Side-chain replacements in a minibinder against the Rua1 C-terminal domain-containing protein

The target was the transcription regulator Rua1 C-terminal domain-containing protein from Mucorales: MDAATRDTSAMPRRQNPRYDTDAYTPRWVRYTGQQKQGYCESCQPMGKWLQLKNSAYWYHKQFFHGISSVSGQPFSSPLEQRLNKESDLLEGLCHQCLQFVPICNTKRKNSVLWYRHAHKCHIYDKPKPKASQQSNQSNTMPQSTH

The starting binder had this sequence: SPEDDARFERMLRRIARLLERYANASPGEADSVFDQTYQALDEAQDAMQAAGASARFYSRLLDAYDRLYEIQDRRERR

The predicted pose of the binder on its target:
Amino acid sequence: MDAATRDTSAMPRRQNPRYDTDAYTPRWVRYTGQQKQGYCESCQPMGKWLQLKNSAYWYHKQFFHGISSVSGQPFSSPLEQRLNKESDLLEGLCHQCLQFVPICNTKRKNSVLWYRHAHKCHIYDKPKPKASQQSNQSNTMPQSTH
Amino acid sequence: SPEDDARFERMLRRIARLLERYANASPGEADSVFDQTYQALDEAQDAMQAAGASARFYSRLLDAYDRLYEIQDRRERR
Repeated sequence: MDAATRDTSAMPRRQNPRYDTDAYTPRWVRYTGQQKQGYCESCQPMGKWLQLKNSAYWYHKQFFHGISSVSGQPFSSPLEQRLNKESDLLEGLCHQCLQFVPICNTKRKNSVLWYRHAHKCHIYDKPKPKASQQSNQSNTMPQSTH
Repeated sequence: SPEDDARFERMLRRIARLLERYANASPGEADSVFDQTYQALDEAQDAMQAAGASARFYSRLLDAYDRLYEIQDRRERR
């Protein structure tokens, strides 16, 4: 190895997503190995760097932002919501099991109870790759003919 | 039931201890303690939903989730 100093892993670098609509896996990472971090773009007002090793990033995406690890898209919303007045719990009607389950209480900003229920109860699929049609690859570029 | 309530109390007390361990964990221990705390929260939620726990247990579970994320956020800023 030459005497030249290596560029540091601390500089953010882009990763290819699993698929174009994937909001789950990080598009930006920094550091390597046990120190590797992913950038959560979903955080407001600014994104956050979170460790990838210890599931911190992955649990954050799934259960703080409600992103399915399978589809890379938000968990389905409840069909209906209702307030349980005795408990101050907000409950949501699940489309899959057809029961009202806890979402959060009125003081919370995070629907973590709903997200964990959705993760276990709902069925999510990976996006299908778009079919590549060879006939559309004729010598014609998209012509702005008009 | 009284038996279910006692079980939920034990689960919540274990979670409280895990949260304290996480708050005080060294950088080398933090990942493992976070995972253990997450698993304990997940198990408690499953047990509460299966048994139809009263709202006071869900409220404490929500507080524990909030605390876990608060500690994580504080550690990430250091």

Every structure and change in binding described here was predicted by computer, not measured.

The first candidate changed the binder's glutamine 45 to threonine and leucine 62 to arginine. The modelled interface deteriorated sharply, and the starting design remained the incumbent. Gln45, on helix 2, had hydrogen-bonded to the target's Leu113 backbone, while Leu62, on helix 3, had rested against its Cys104, Asn105, Arg108 and Leu113. The candidate could not be placed reliably, so repulsion between the new arginine and Arg108 was only a possibility.

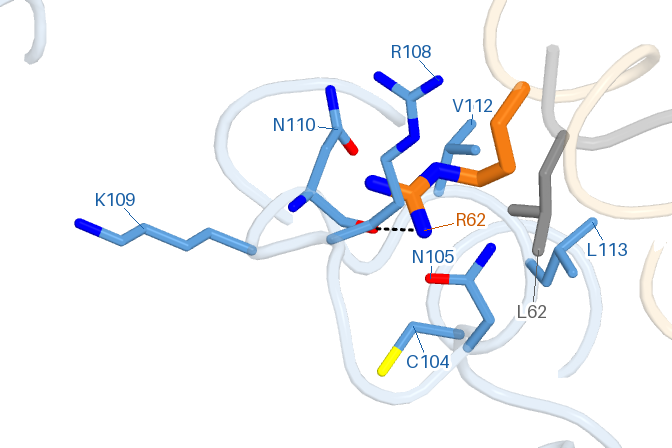
Leucine 62 (gray, old) to arginine (orange, new), with target residues in blue, including Cys104, Asn105, Arg108 and Leu113. Each close-up shows one of several predicted models, with close polar atoms joined by dashes; only those that persist from model to model count as bonds in the text.

Next came aspartate 31 to glycine and aspartate 42 to leucine, both on helix 2. The modelled interface improved greatly, making this the incumbent. Position 42 traded salt bridges with the target's Arg116 and Lys120 for packing against Tyr59, Phe63 and Arg116, suggesting that this aromatic patch preferred a hydrophobic partner. Gly31 gave up a hydrogen bond to target Asn54, while the binder's Asp35 gained hydrogen bonding to Ser55 and its Asp46 gained a salt bridge to Arg116. Neither replacement could be credited alone.

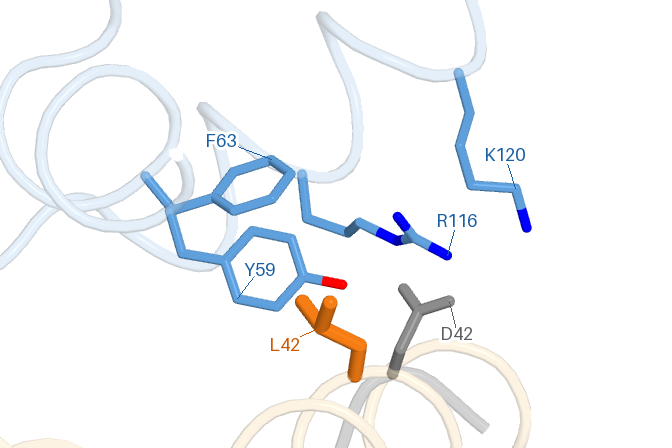
Aspartate 42 to leucine, beside target Tyr59, Phe63, Arg116 and Lys120.

On that background, aspartate 35 to glutamate with leucine 42 to alanine was expected to hurt. Alanine still touched the target's Arg116 but fell short of both aromatic rings, and Glu35 bonded to the side chain of target Ser55 but no longer to its backbone.

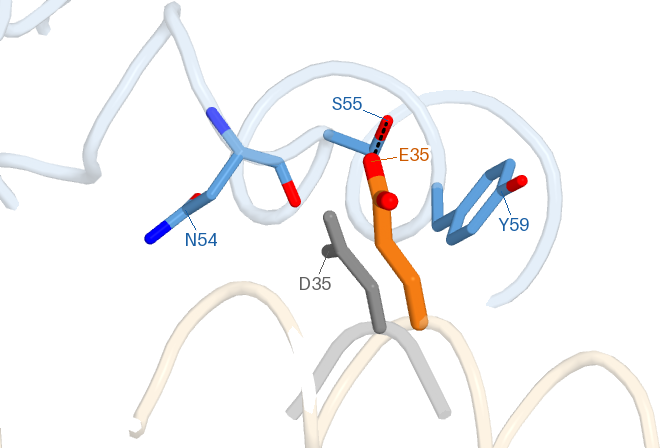
Aspartate 35 to glutamate, near target Asn54, Ser55 and Tyr59.

With serine 59 to aspartate and tyrosine 65 to valine, both on helix 3, the modelled interface deteriorated. Asp59 gained a hydrogen bond to target Asn105 and salt bridges to Lys107 and Arg108. However, the smaller Val65 only grazed target Val112, where tyrosine had packed, and helix 2 lost contacts too. Those losses apparently outweighed the new charge pairs.

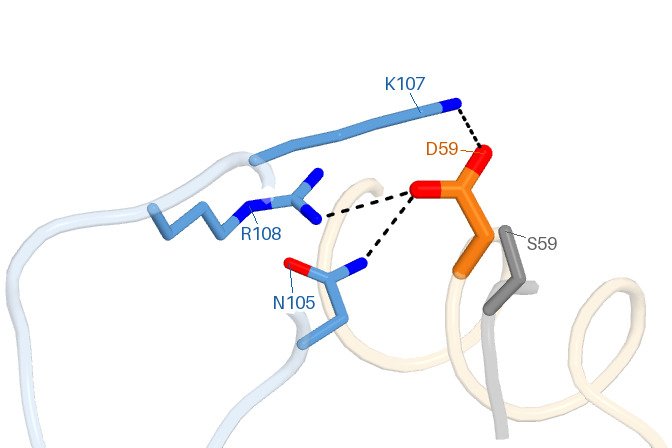
Serine 59 to aspartate, with target Asn105, Lys107 and Arg108.

Changing glutamine 45 to asparagine and aspartate 46 to tyrosine was expected to hurt badly. No dependable complex emerged. Asparagine may have been too short to reach the target's Leu113 backbone, and tyrosine lacked the charge that had paired with its Arg116 and Lys120.

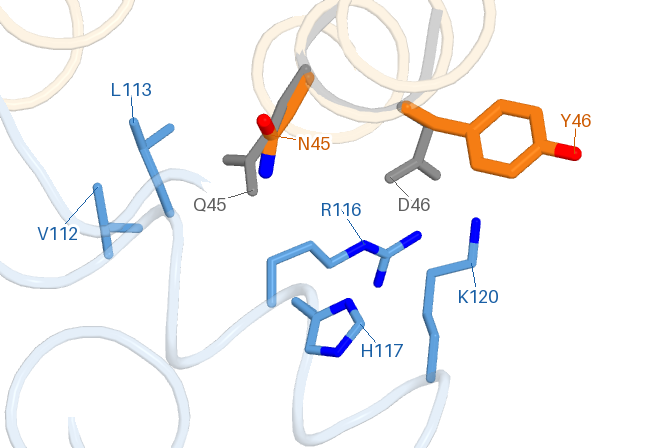
Glutamine 45 to asparagine and aspartate 46 to tyrosine, overlaid on the incumbent's pose near target Leu113, Arg116 and Lys120.

Another candidate combined glutamine 49 to valine, on helix 2, with tyrosine 65 to valine. The modelled interface deteriorated severely, leaving the binder's placement uncertain. Gln49 had only brushed the target, so removing the ring that covered target Val112 seemed the likelier cause.

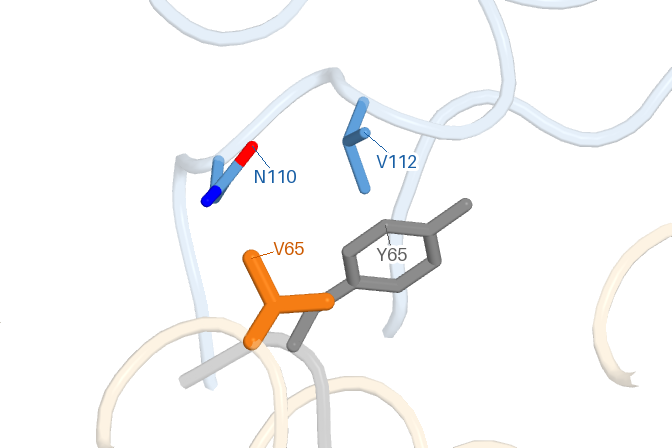
Tyrosine 65 to valine, beside target Asn110 and Val112.

Aspartate 35 to histidine with glutamate 76 to glutamine was expected to help, and this candidate became the incumbent. Position 35 left the target's Asn54 and Ser55 for Tyr59, where histidine offered both a ring for packing and a hydrogen bond. Near the end of helix 3, position 76 exchanged contact with target Leu50 for a hydrogen bond to the Trp49 backbone. Either could have contributed.

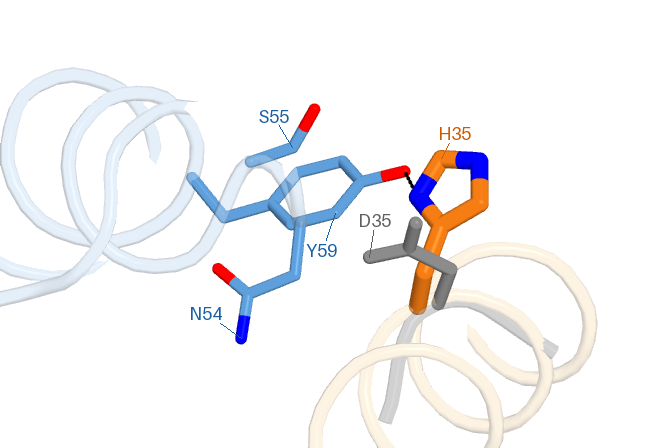
Aspartate 35 to histidine, with target Asn54, Ser55 and Tyr59.

After glutamine 45 to glutamate and tyrosine 58 to phenylalanine, the modelled interface deteriorated steeply. Phe58, on helix 3, retained the contacts with target Leu89, Pro102 and Leu113. Glu45 gained a salt bridge to target Arg116 but lost the backbone hydrogen bond to Leu113. A charged carboxylate cannot donate a hydrogen bond as an amide can, which may explain the result.

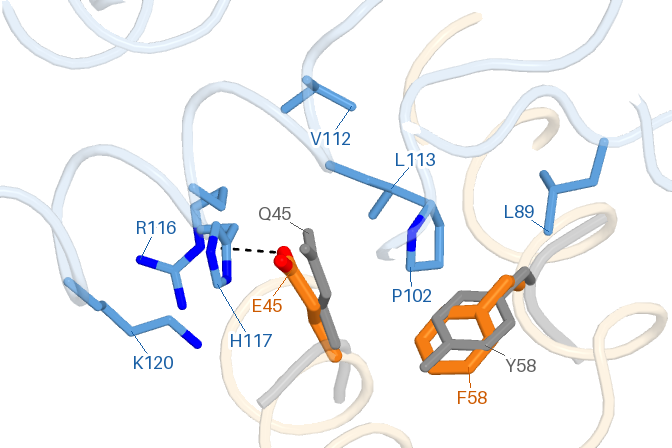
Glutamine 45 to glutamate and tyrosine 58 to phenylalanine, among target Leu89, Pro102, Leu113 and Arg116.

Pairing leucine 42 to alanine with tyrosine 58 to tryptophan was expected to hurt. The larger ring found no new partners, while alanine again lost the target's Tyr59 and Phe63. The binder's His35 also stopped packing against Tyr59, so poorer coverage of the aromatic patch was a plausible cause.

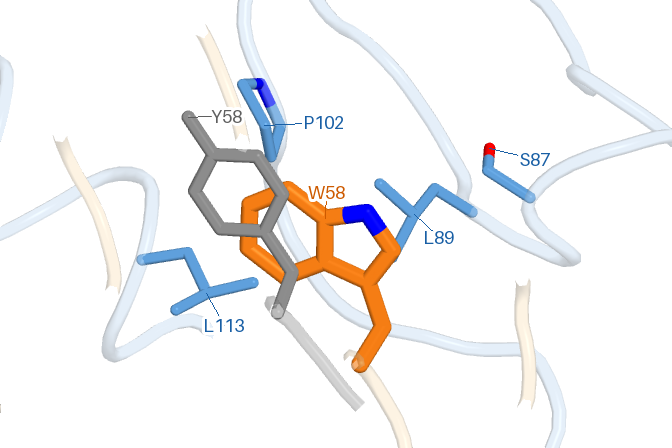
Tyrosine 58 to tryptophan, near target Ser87, Leu89, Pro102 and Leu113.

Then came arginine 14 to lysine and glutamine 45 to glutamate. The modelled interface deteriorated greatly, and no trustworthy arrangement was found. Arg14, on helix 1, had made no consistent contact with the target, so suspicion fell again on the loss of Gln45.

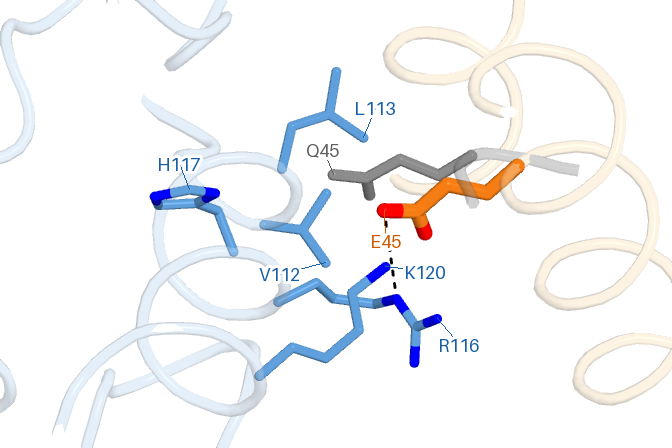
Glutamine 45 to glutamate, with target Leu113, Arg116 and His117.

Glutamine 49 to valine together with glutamine 72 to leucine was expected to hurt. Leu72, on helix 3, settled against target Leu50, but Val49 hardly reached the target. The binder's unchanged Gln45 lost its bond to the Leu113 backbone, an indirect cost that perhaps exceeded the hydrophobic gain.

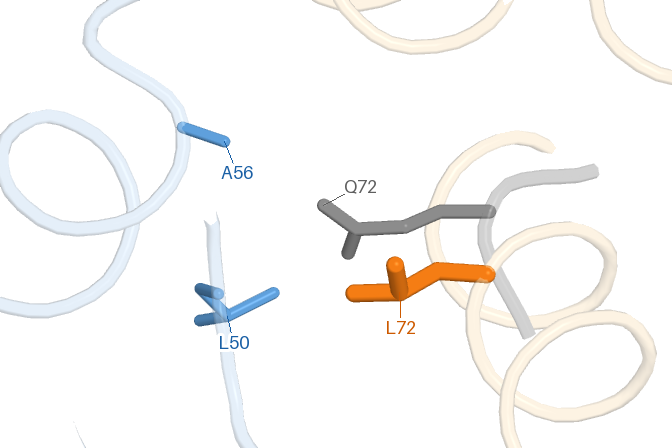
Glutamine 72 to leucine, beside target Leu50 and Ala56.

When helix 2 took glutamine 39 to arginine and aspartate 46 to glutamate, the modelled interface deteriorated. Arg39 lost glutamine's hydrogen bond to target Tyr59. Glu46 kept the salt bridge to target Arg116 but not to Lys120, suggesting that length mattered as well as charge.

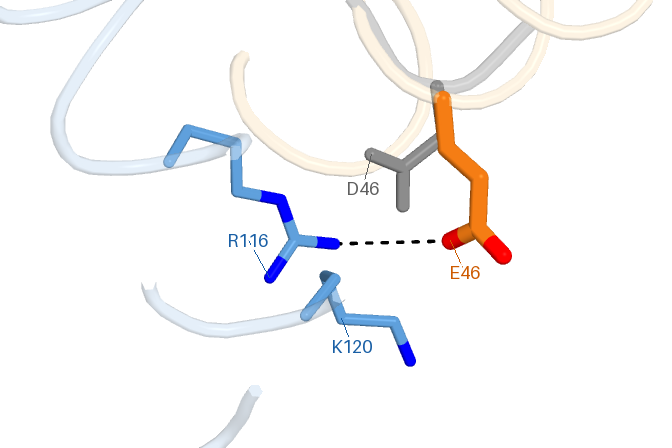
Aspartate 46 to glutamate, with target Arg116 and Lys120.

The following candidate, aspartate 46 to tyrosine with tyrosine 69 to phenylalanine, was expected to hurt severely. Tyr46 lay against target Lys120, but the salt bridges were gone. On helix 3, Phe69 failed to hold tyrosine's contact with target Phe64. Both losses may have counted.

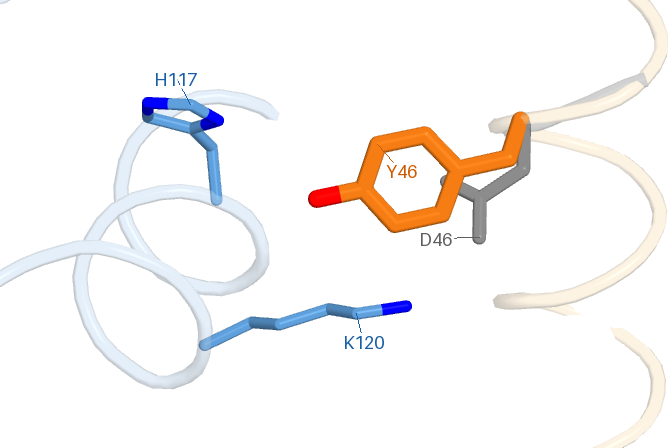
Aspartate 46 to tyrosine, near target His117 and Lys120, with the old binder overlaid on the new pose.

With glutamine 45 to lysine and tyrosine 58 to phenylalanine, the modelled interface deteriorated drastically. The binder had no convincing position on the target. Phe58 had preserved its packing earlier, which pointed toward the lysine, a positive charge replacing a bonded amide beside the target's positive Arg116.

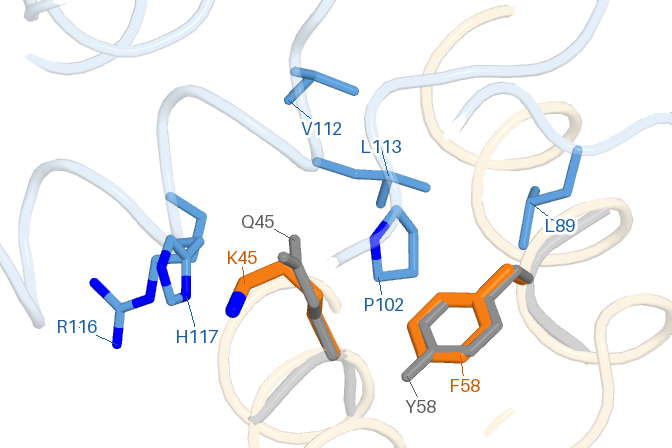
Glutamine 45 to lysine and tyrosine 58 to phenylalanine, overlaid on the incumbent's pose near target Leu89, Pro102, Leu113 and Arg116.

Tyrosine 38 to methionine and aspartate 66 to glutamate left the modelled interface essentially unchanged, and the incumbent stayed. On helix 2, methionine covered the target's Tyr59 and Phe63 as tyrosine had, so a ring appeared dispensable there. On helix 3, Glu66 still touched target Arg108 but lost the salt bridge.

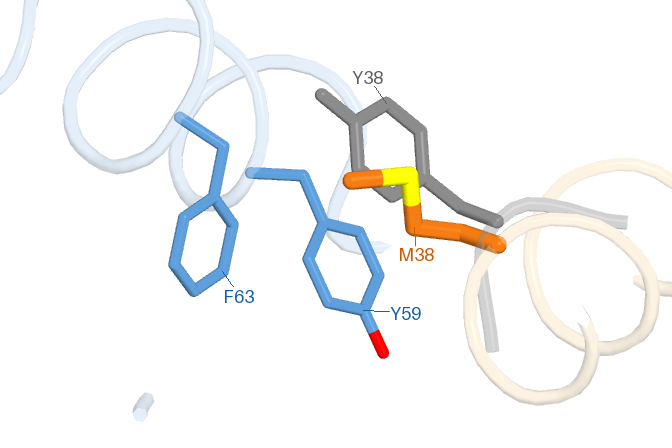
Tyrosine 38 to methionine, beside target Tyr59 and Phe63.

Changing leucine 42 to isoleucine and tyrosine 65 to tryptophan was expected to hurt greatly. Trp65 stayed against target Val112, but Ile42 lost Tyr59 and Phe63, keeping only Arg116. Isoleucine branches closer to the backbone than leucine, so shape probably mattered, although tryptophan's bulk could also have contributed.

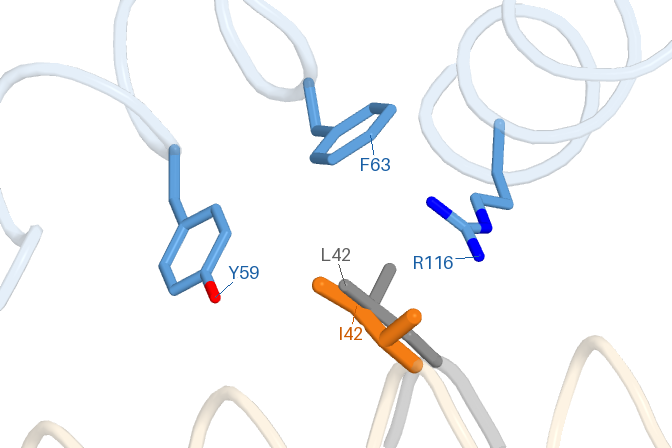
Leucine 42 to isoleucine, with target Tyr59, Phe63 and Arg116.

Another candidate carried glutamine 49 to glutamate and tyrosine 69 to tryptophan. The modelled interface improved, and both replacements passed into the incumbent. Glu49 turned a glancing contact with target His117 into packing and a hydrogen bond, which a carboxylate readily accepts. The broader ring of Trp69 kept target Phe64 and also reached Asn110 and Val112. Their contributions could not be separated.

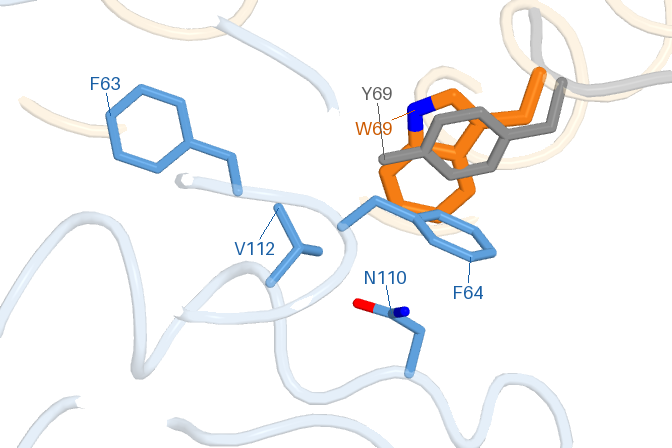
Tyrosine 69 to tryptophan, among target Phe63, Phe64, Asn110 and Val112.

Leucine 61 to alanine with tyrosine 65 to arginine, both on helix 3, was expected to hurt badly. Leu61 had only skimmed target Leu113, whereas Tyr65 had covered Val112. A charge may have suited that nonpolar spot poorly, or alanine may have loosened the binder's own packing, but there was no reliable structure to decide.

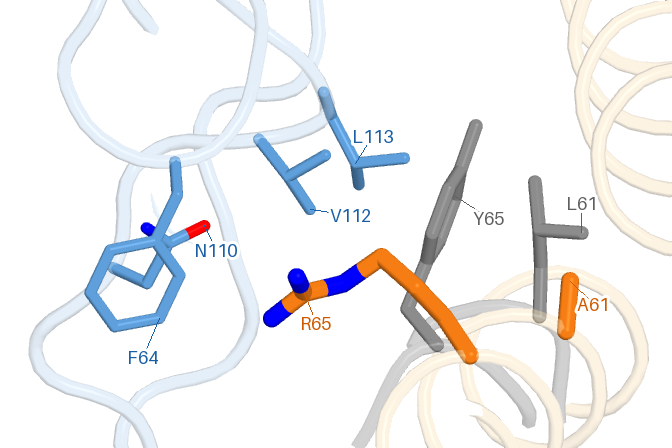
Leucine 61 to alanine and tyrosine 65 to arginine, near target Phe64, Asn110, Val112 and Leu113.

The best design overall carried Gly31, His35, Leu42, Glu49, Trp69 and Gln76. Its interface was confidently modelled and greatly improved over the start, although Gly31 and Gln76 were not among its steady contacts.

Its sequence was: SPEDDARFERMLRRIARLLERYANASPGEAGSVFHQTYQALLEAQDAMEAAGASARFYSRLLDAYDRLWEIQDRRQRR

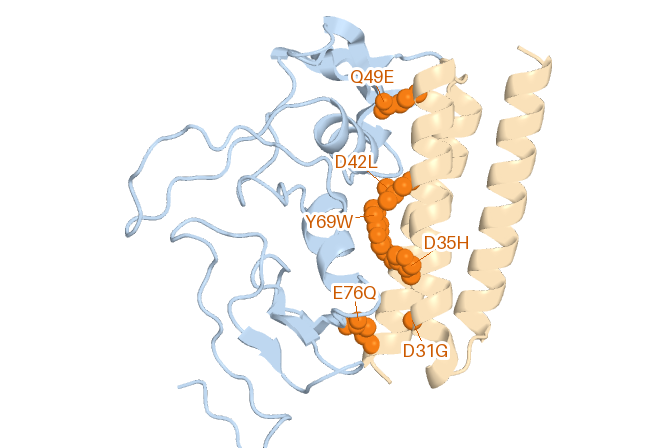
The final complex, with the target pale blue, the binder pale orange and the side chains that differ from the start as orange spheres.

Taken together, the predictions favored an interface carried by helices 2 and 3. On helix 2, they favored covering the target's Tyr59 and Phe63 with leucine at 42 and tyrosine or methionine at 38, while His35 and Gln39 hydrogen-bonded to Tyr59. Further along, they favored closely fitted polar groups: Gln45 for the target's Leu113 backbone, Asp46 for its Arg116 and Lys120, and Glu49 for its His117. On helix 3, they favored large hydrophobic side chains, with Tyr58 and Leu62 around target Leu113, Tyr65 on Val112 and Trp69 on Phe64. Binder aspartates at 63, 66 and 73 paired with nearby positive charges.

Because replacements came in pairs, the warnings remained inferences. The predictions argued against replacing the binder's Gln45 or Asp46, putting alanine or isoleucine at 42, or exchanging Tyr65 for valine, arginine or tryptophan. New salt bridges did not rescue candidates that gave up the bond to the target's Leu113 backbone or the packing over its Val112.